# Interface chemistry of a minibinder against a Micromonospora hydrolase

The starting design was a helical minibinder of 93 residues, modelled with its first two helices lying against a HAD family hydrolase from Micromonospora.

Target sequence: MTIRRAPRGAVVFDCDNTLVATLGAWERAYTALFAGCGRVFDPAVHLGGLVGMPLEPLGRALVTLLDRPGEHTALSARMVALLTANETRPMPYAVELIAALHGTRPLAVVSNTPRVIVRHYLTAVGLAQAFDAVLGCDDVAAPKPAPDVYRAACAILGVDPADAVAVEDCPSGLAAATRAGLFVVRVGATAVPADLAVANLGDPTLWRALGVPTAQS

Starting binder: DSDDDDDDDDEEEREAREEIEEDLELLKNLLKLFKNADDPKDKEELFKLIKELFKDAAKSKNDDQIEEFKEEFIELFKEYLDEDDIDILMDLI

Computed backbone of the complex, before any changes:
């Protein structure tokens, strides 16, 4: 069996639903935010317009949804506060894969979420000290799907993007990594093309492509 | 002195205390991040968010409730902030 060989210069990870299971935390935070405004959050109606937004546009969208003109900075602040109240857990095999990679090459995390929230999530799952760089939406001029955060991560790590691997679960992140010129690993069921597709971070084809011993070895 | 008047006052006092507790819980979440942040830029951004929540908390409160909110905030969180930051927050409302 032929396994595509990934570059070995660095690995740059998405955070939300790649390393840390965060969808539930976001939905609980929205539920609490809406309830605090006397409103009921309904994922079927409200979530689609909010998914993947950086914090500042999110605050403005929430002003419209909640009919709270002039309150976008307060609503953004409330969301940050509410997100940190929620329990999170690592995505399957995230801790194991990071442990196998740590010390073998530079590692980074990049996200459309503010850096302080990303650091909070990594701390909650025991990964706070594993990365040479952590970047949020506040570190770049343009969020995913713009390539900016992946280019910035590679620059901080001192690695040509062509020598780095991106690990992503969603269309905007996959587009960002592709535009930045990284080798792209897609995790999960999204149908977006990638250089390697795996169901989860424990897939032996991923571990072999990265040149690290599998959990069974 | 009527039962109706006593019940209305108790309800209003309960609702006011619940609102203060909710505002303090939101602020606690940001203050934990602020205390644990290593990067001065992260602390600056978190403090901006803390100021926004602090101002927002005051909008729904009368003068007595604002005083109670301030007193409870200082009692609970004075170790999270230096004296200058506390002074900035108290002057906002």
């Amino acid at each position: 069996m032929t396994i595509r060989r990934a570059p070995r210069g660095a690995v740059v990870f998405d955070c939300d639903n790649t390393l840390v299971a965060t969808l539930g935390a976001w939905e609980r935070a929205y539920t609490a935010l809406f309830a605090g405004c006397g409103r009921v959050f309904d994922p079927a109606v409200h979530l689609g317009g909010l998914v993947g937004m950086p914090l500042e546009p999110l605050g403005r969208a929430l002003v419209t949804l909640l009919d709270r003109p002039g309150e976008h900075t307060a609503l953004s602040a409330r969301m940050v506060a509410l997100l940190t109240a929620n329990e999170t857990r690592p995505m399957p095999y995230a801790v194991e894969l990071i442990a196998a990679l740590h010390g073998t090459r530079p590692l980074a995390v990049v996200s459309n979420t503010p850096r302080v929230i990303v650091r909070h999530y990594l701390t909650a799952v025991g990964l706070a000290q594993a990365f040479d760089a952590v970047l949020g939406c506040d570190d770049v001029a343009a969020p995913k799907p713009a390539p900016d955060v992946y280019r910035a991560a590679c620059a901080i790590l001192g690695v040509d993007p062509a020598d780095a691997v991106a690990v992503e679960d969603c269309p905007s992140g996959l587009a960002a990594a592709t535009r930045a010129g990284l080798f792209v690993v897609r995790v999960g069921a999204t149908a977006v093309p990638a250089d390697l597709a795996v169901a989860n971070l424990g897939d032996p084809t991923l571990w072999r492509a990265l040149g690290v011993p599998t959990a069974q070895s | 002195d009527s039962d109706d008047d006593d019940d209305d006052d108790d309800e209003e006092e309960r609702e006011a205390r619940e609102e203060i507790e909710e505002d303090l819980e939101l602020l606690k979440n940001l203050l934990k991040l602020f205390k644990n942040a290593d990067d001065p830029k992260d602390k600056e951004e978190l403090f901006k968010l803390i100021k926004e929540l602090f101002k927002d908390a005051a909008k729904s409160k009368n003068d007595d409730q604002i005083e109670e909110f301030k007193e409870e905030f200082i009692e609970l969180f004075k170790e999270y902030l230096d004296e200058d930051d506390i002074d900035i927050l108290m002057d906002l409302i």

Binder Leu26, Leu30, Leu49 and Leu53 covered a largely nonpolar helical face running from target Ala77 to Leu82. On one side, binder Asp39 and Asp42 paired with the basic patch of target Arg115 and Arg119. On the other, binder Glu52 hydrogen-bonded to target Thr73, and binder Asp56 paired with target Arg78. All structures and binding outcomes were computed, and none had experimental support.

## The central helical face and its borders

The first round combined L26Q, K41P and L49A, and the predicted result was a large loss of binding relative to the starting design. Binder Leu26 had rested on target Ala81 and Leu82, and Leu49 on target Ala77 and Val80, while Lys41 only grazed target Arg115. The variant could not be placed reliably. Lost nonpolar surface or a proline in the second helix may have been responsible.

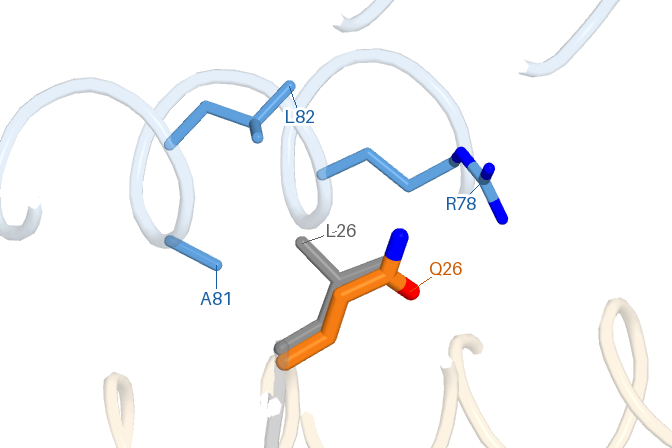
L26Q overlaid on the earlier pose near target Arg78, Ala81 and Leu82, with the old side chain gray, the new one orange and target residues blue. The close-ups each come from a single predicted structure, whose polar contacts are dashed; a bond that most other predictions lack is treated as absent in the text.

K41Y, D42N and L49S were estimated to diminish binding severely. No dependable pose emerged. Asparagine removed the charge with which binder Asp42 had engaged target Arg115 and Arg119, serine offered little to target Ala77 and Val80, and tyrosine added bulk at the rim. Their effects could not be separated.

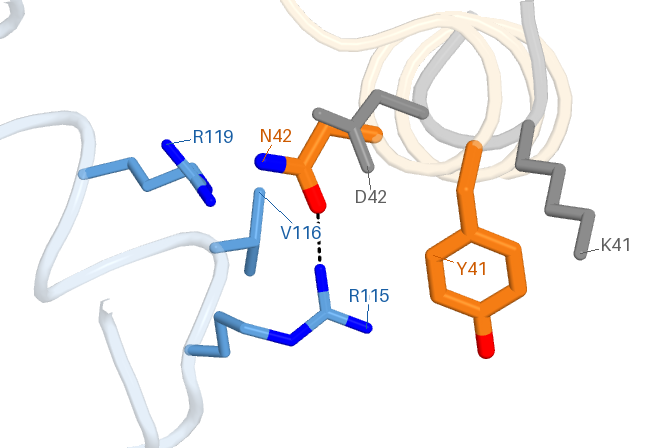
D42N and K41Y beside target Arg115, Val116 and Arg119.

In the model, E52D and K70R left the interface about as strong as before. Binder Asp52 still touched target Thr73 but lacked the hydrogen bond of the longer glutamate, and binder position 70 made no lasting contact. Elsewhere, binder Leu49 reached target Leu55, while Asp39 lost its salt bridge to target Arg115. The starting design remained the running best.

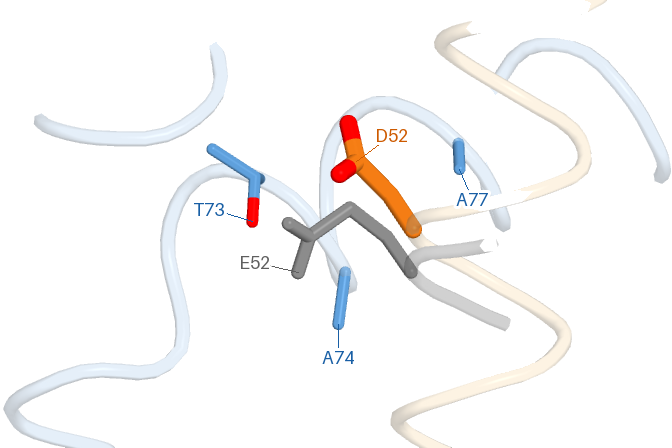
E52D beside target Thr73, Ala74 and Ala77.

The next round introduced L49Y and S60K, and predicted affinity improved. Binder Tyr49 kept the leucine's contacts with target Ala77 and Val80 and extended to target Leu55. Binder Lys60, replacing a serine with no stable contact, lay near the similarly charged target Arg78. Fuller nonpolar coverage by the ring therefore seemed the likelier cause, although it was not isolated. Both replacements were carried forward.

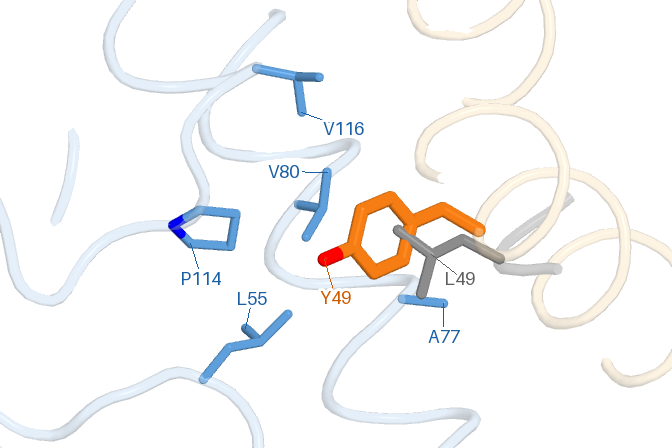
L49Y among target Leu55, Ala77, Val80, Pro114 and Val116.

E19A, E22F and L53I were expected to leave the binder better able to bind. Neither glutamate had engaged the target, and binder Ala19 did not either, but Phe22 settled against target Ala32, Gly36 and Leu82. Binder Ile53 touched target Ala77 and Arg78, where the leucine of the running best had touched only the arginine. The enlarged nonpolar footprint plausibly explained the gain, and all three replacements entered the running best.

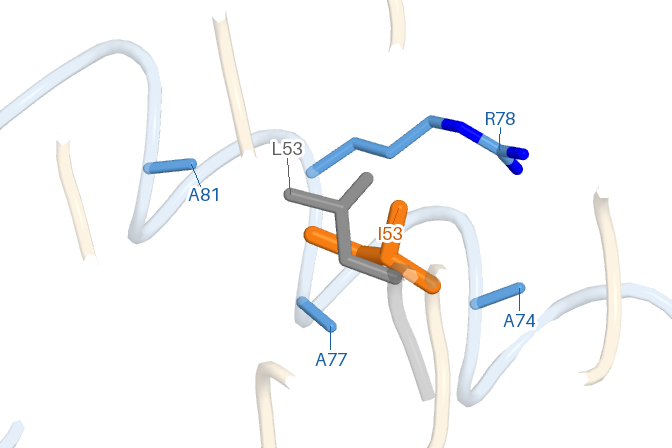
L53I beside target Ala74, Ala77, Arg78 and Ala81.

For L26N with K41D, computed binding was on a par with the running best, which was retained. Binder Asn26 preserved the leucine's contacts with target Ala81 and Leu82 but not Arg78. Binder Asp41 removed a positive charge near target Arg115, yet scarcely reached that residue and formed no salt bridge.

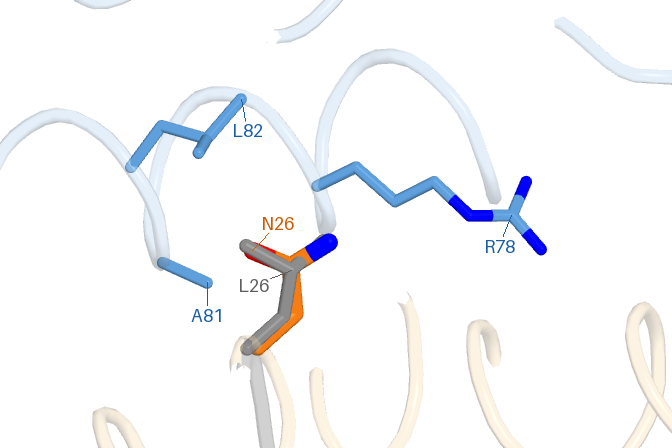
L26N beside target Arg78, Ala81 and Leu82.

## The basic patch and the adjoining core

D39E and L46R were estimated to reduce binding sharply. Binder Asp39 had bridged from its loop to target Arg115 and Arg119, whereas Glu39 held neither, despite its identical charge. Binder Arg46 still lay on target Val116, as the leucine had, but brought positive charge toward an already basic patch. Either change could have accounted for the loss.

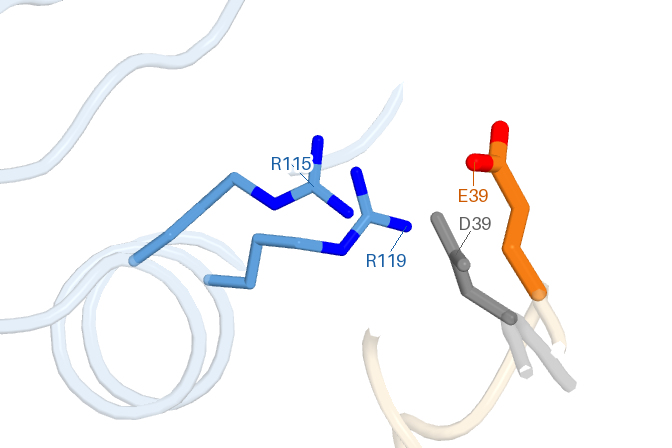
D39E with target Arg115 and Arg119.

Modelling indicated that L30G, D42E and Y49A greatly weakened the interface. The variant had no credible pose. Binder Leu30 had covered target Val80 and Ala81, and Tyr49 target Leu55, Ala77 and Val80, so shortening both probably hollowed out the core. Glycine may also have loosened the first helix, while the effect of lengthening binder Asp42 at the basic patch remained unknown.

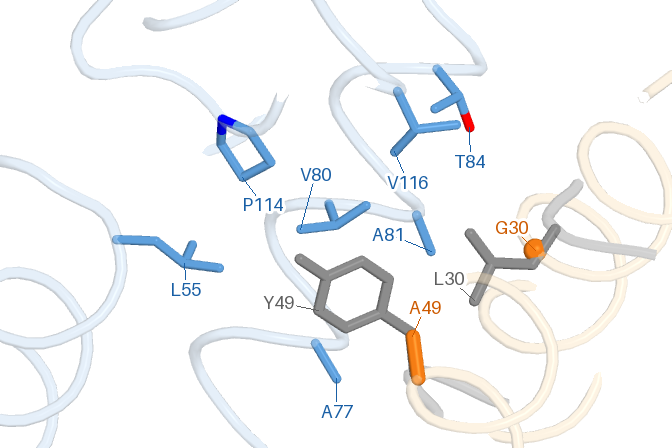
Y49A and L30G overlaid on the earlier pose, with target residues including Leu55, Ala77, Val80 and Ala81.

With E21D, N29L and E52D, predicted affinity was maintained. Binder Leu29 leaned on target Ala85, which the asparagine had only brushed, and position 21 stayed out of contact. Binder Asp52 again gave up the hydrogen bond to target Thr73, suggesting that this bond mattered little. None of the replacements was kept.

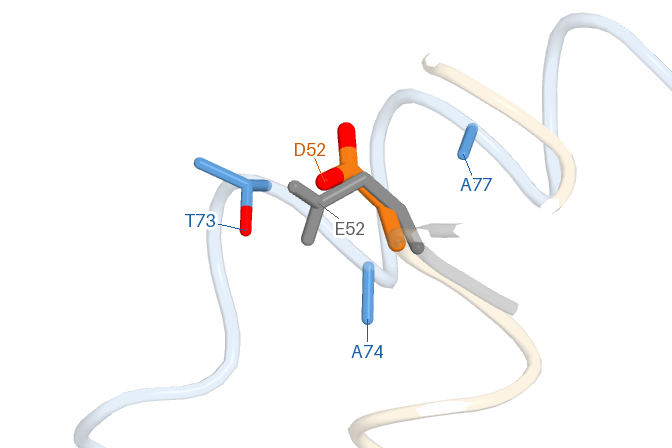
E52D near target Thr73, Ala74 and Ala77.

The D42Q and E45M variant was predicted to be far less able to bind. Binder Gln42 exchanged the salt bridges to target Arg115 and Arg119 for hydrogen bonds to target Asp138 and the backbone of target Val116. Binder Met45 removed an acid near target Asp138 but found no steady partner. Neither the new bonds nor the relief of repulsion appeared sufficient to offset whatever the pair had disturbed.

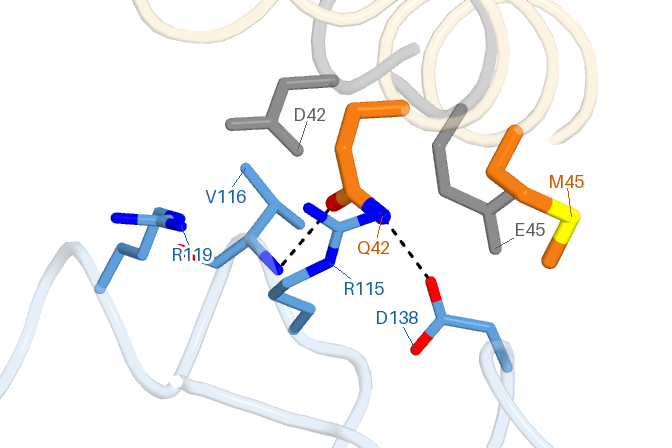
D42Q and E45M with target Arg115, Val116, Arg119 and Asp138.

Binding was next computed for L26Y, K41Y and I53Q, and it fell far below the running best. No trustworthy placement was found. Tyrosine may have been too large where binder Leu26 had fitted against target Arg78, Ala81 and Leu82, and glutamine put a polar group where Ile53 had met target Ala77 and Arg78. A contribution from binder Tyr41 at the rim could not be excluded.

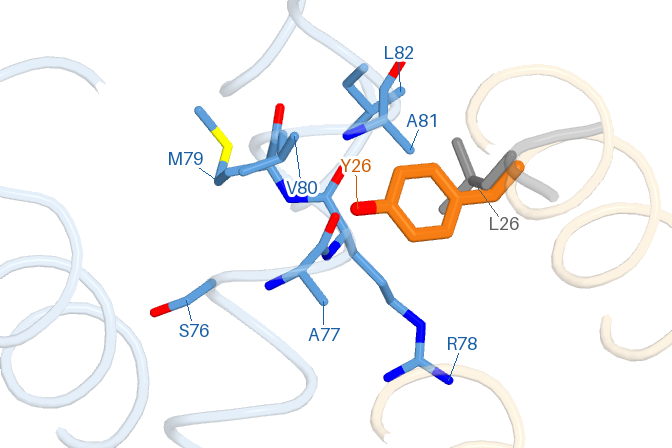
L26Y overlaid on the earlier pose beside target residues Ser76 to Leu82.

N29F and Y49Q were estimated to cut binding heavily. The binder adopted a different pose, in which its Phe29, at a formerly marginal position, took over target Leu55 and Val80 and reached target Pro114 and Asp138. Binder Gln49 instead hydrogen-bonded to the backbone of target Ala74 and Arg78. The patch vacated by the tyrosine may have attracted the new ring at the expense of the original arrangement.

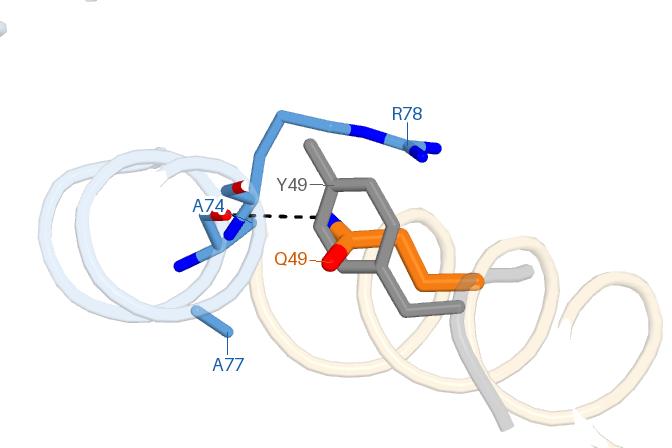
Y49Q with target Ala74, Ala77 and Arg78, the old binder overlaid on the new pose.

According to the model, D42Q and E45Y weakened the interface substantially. Binder Gln42 again traded its salt bridges for hydrogen bonds to target Val116 and Asp138, while Tyr45 lay against target Pro114 and Asp138. Added contacts thus did not ensure a better prediction. Because both Gln42 variants also replaced binder Glu45, the cost could have arisen at either position.

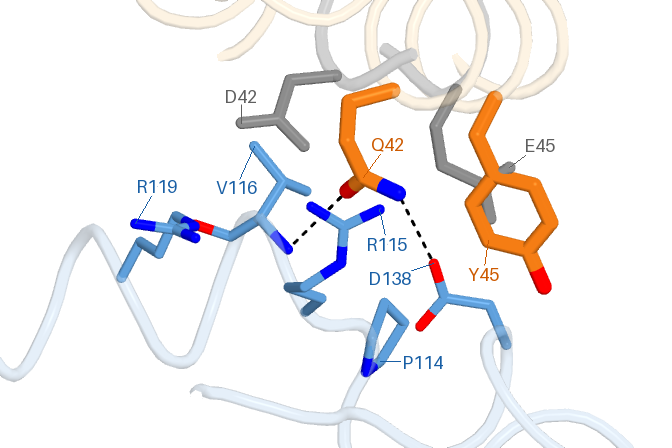
D42Q and E45Y with target Pro114, Arg115, Val116, Arg119 and Asp138.

## The surroundings of target Arg78 and Val116

The following round brought D3P and L26A, and predicted affinity held steady. Binder position 3 had no stable contact before or after. Binder Ala26 merely skimmed target Ala81, giving up the leucine's packing on target Arg78, Ala81 and Leu82. Together with the tolerated asparagine, this implied that the leucine was dispensable. The running best was unchanged.

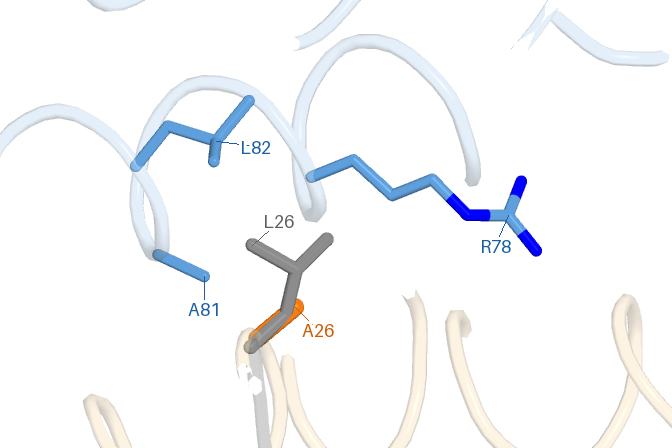
L26A beside target Arg78, Ala81 and Leu82.

L27M and A57G were expected to leave the binder about equally able to bind. Binder position 27 remained off the interface, and Gly57, like the alanine, hardly reached target Arg78, although binder Asp56 now also packed against that arginine. Both positions appeared peripheral, and neither replacement was adopted.

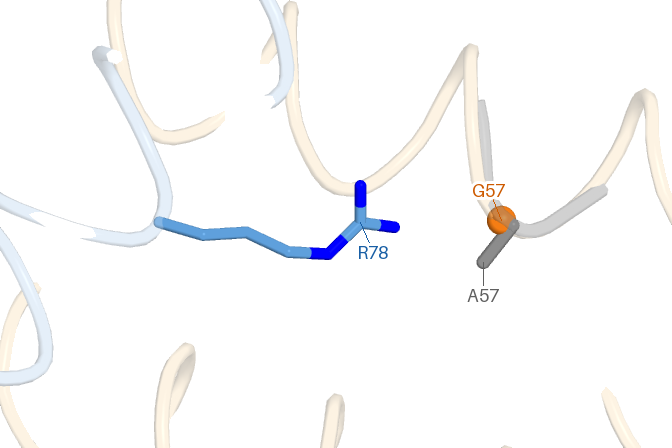
A57G beside target Arg78.

For F22Y, K41Y and D56G, the computed result was a loss of binding relative to the running best. Binder Tyr22 made only glancing contacts where phenylalanine had sat on target Ala32, Gly36 and Leu82, perhaps because its hydroxyl suited that nonpolar site poorly. Binder Gly56 lost the aspartate's salt bridge to target Arg78 and its contact with target Ala74. Binder Tyr41 packed against target Arg115 and hydrogen-bonded to target Asp138, apparently without compensating.

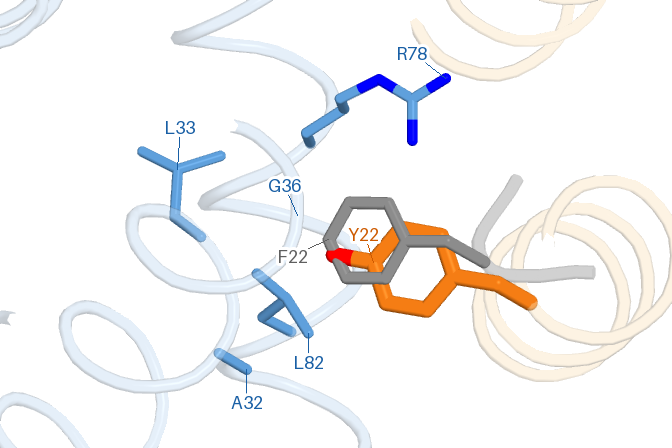
F22Y among target Ala32, Leu33, Gly36, Arg78 and Leu82.

D42A and L46V were estimated to leave binding essentially unchanged, and were not retained. Binder Val46 kept the leucine's contact with target Val116, which binder Leu33 now also reached. Binder Ala42 lost the salt bridges to target Arg115 and Arg119. Those bridges therefore seemed inessential, and their removal alone was unlikely to explain the Gln42 variants. The contacts did not resolve the difference.

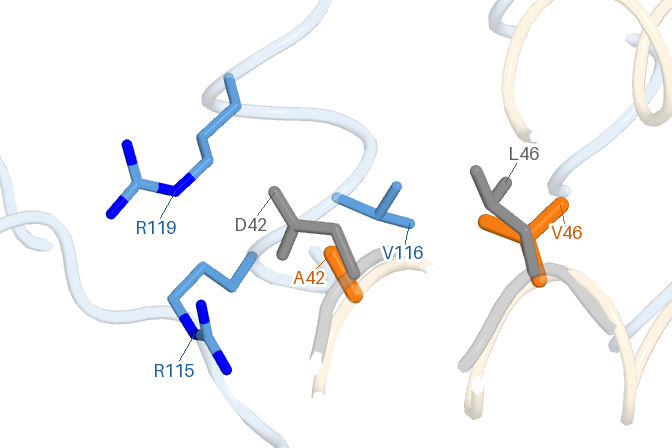
D42A and L46V with target Arg115, Val116 and Arg119.

## The interface as a whole

The best design overall came from the fifth round and carried E19A, E22F, L49Y, L53I and S60K. It was predicted to bind better than the starting design, with a confidently modelled interface.

Final binder: DSDDDDDDDDEEEREAREAIEFDLELLKNLLKLFKNADDPKDKEELFKYIKEIFKDAAKKKNDDQIEEFKEEFIELFKEYLDEDDIDILMDLI

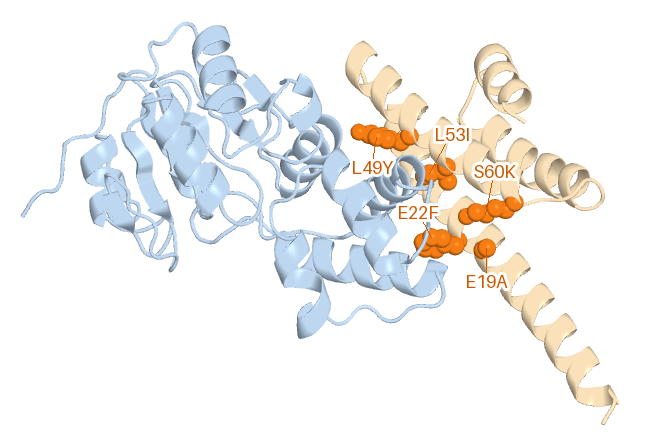
The final complex, with the target pale blue, the binder pale orange and side chains that differ from the start as orange spheres.

The predictions favored broad nonpolar coverage of the target's central helix and its neighbors. On the binder, this meant tyrosine at 49 spanning target Leu55, Ala77 and Val80, phenylalanine at 22 against target Ala32, Gly36 and Leu82, and aliphatic side chains at 30 and 53. Leucine or valine at binder position 46 served to cover target Val116. Acids bordered this core, with binder Asp39 and Asp42 facing target Arg115 and Arg119, and binder Asp23 and Asp56 facing target Arg78. The binder tolerated smaller residues at 26, 42 and 52.

The predictions most consistently disfavored alanine, serine or glutamine at binder position 49. They also ran against variants that paired Gln42 with a replacement of Glu45, Glu39 with Arg46, or Tyr22 with Gly56, and against those carrying Gly30, Tyr26, Gln53, Pro41 or Tyr41. Since every round changed several residues, these preferences applied most securely to the combinations tried.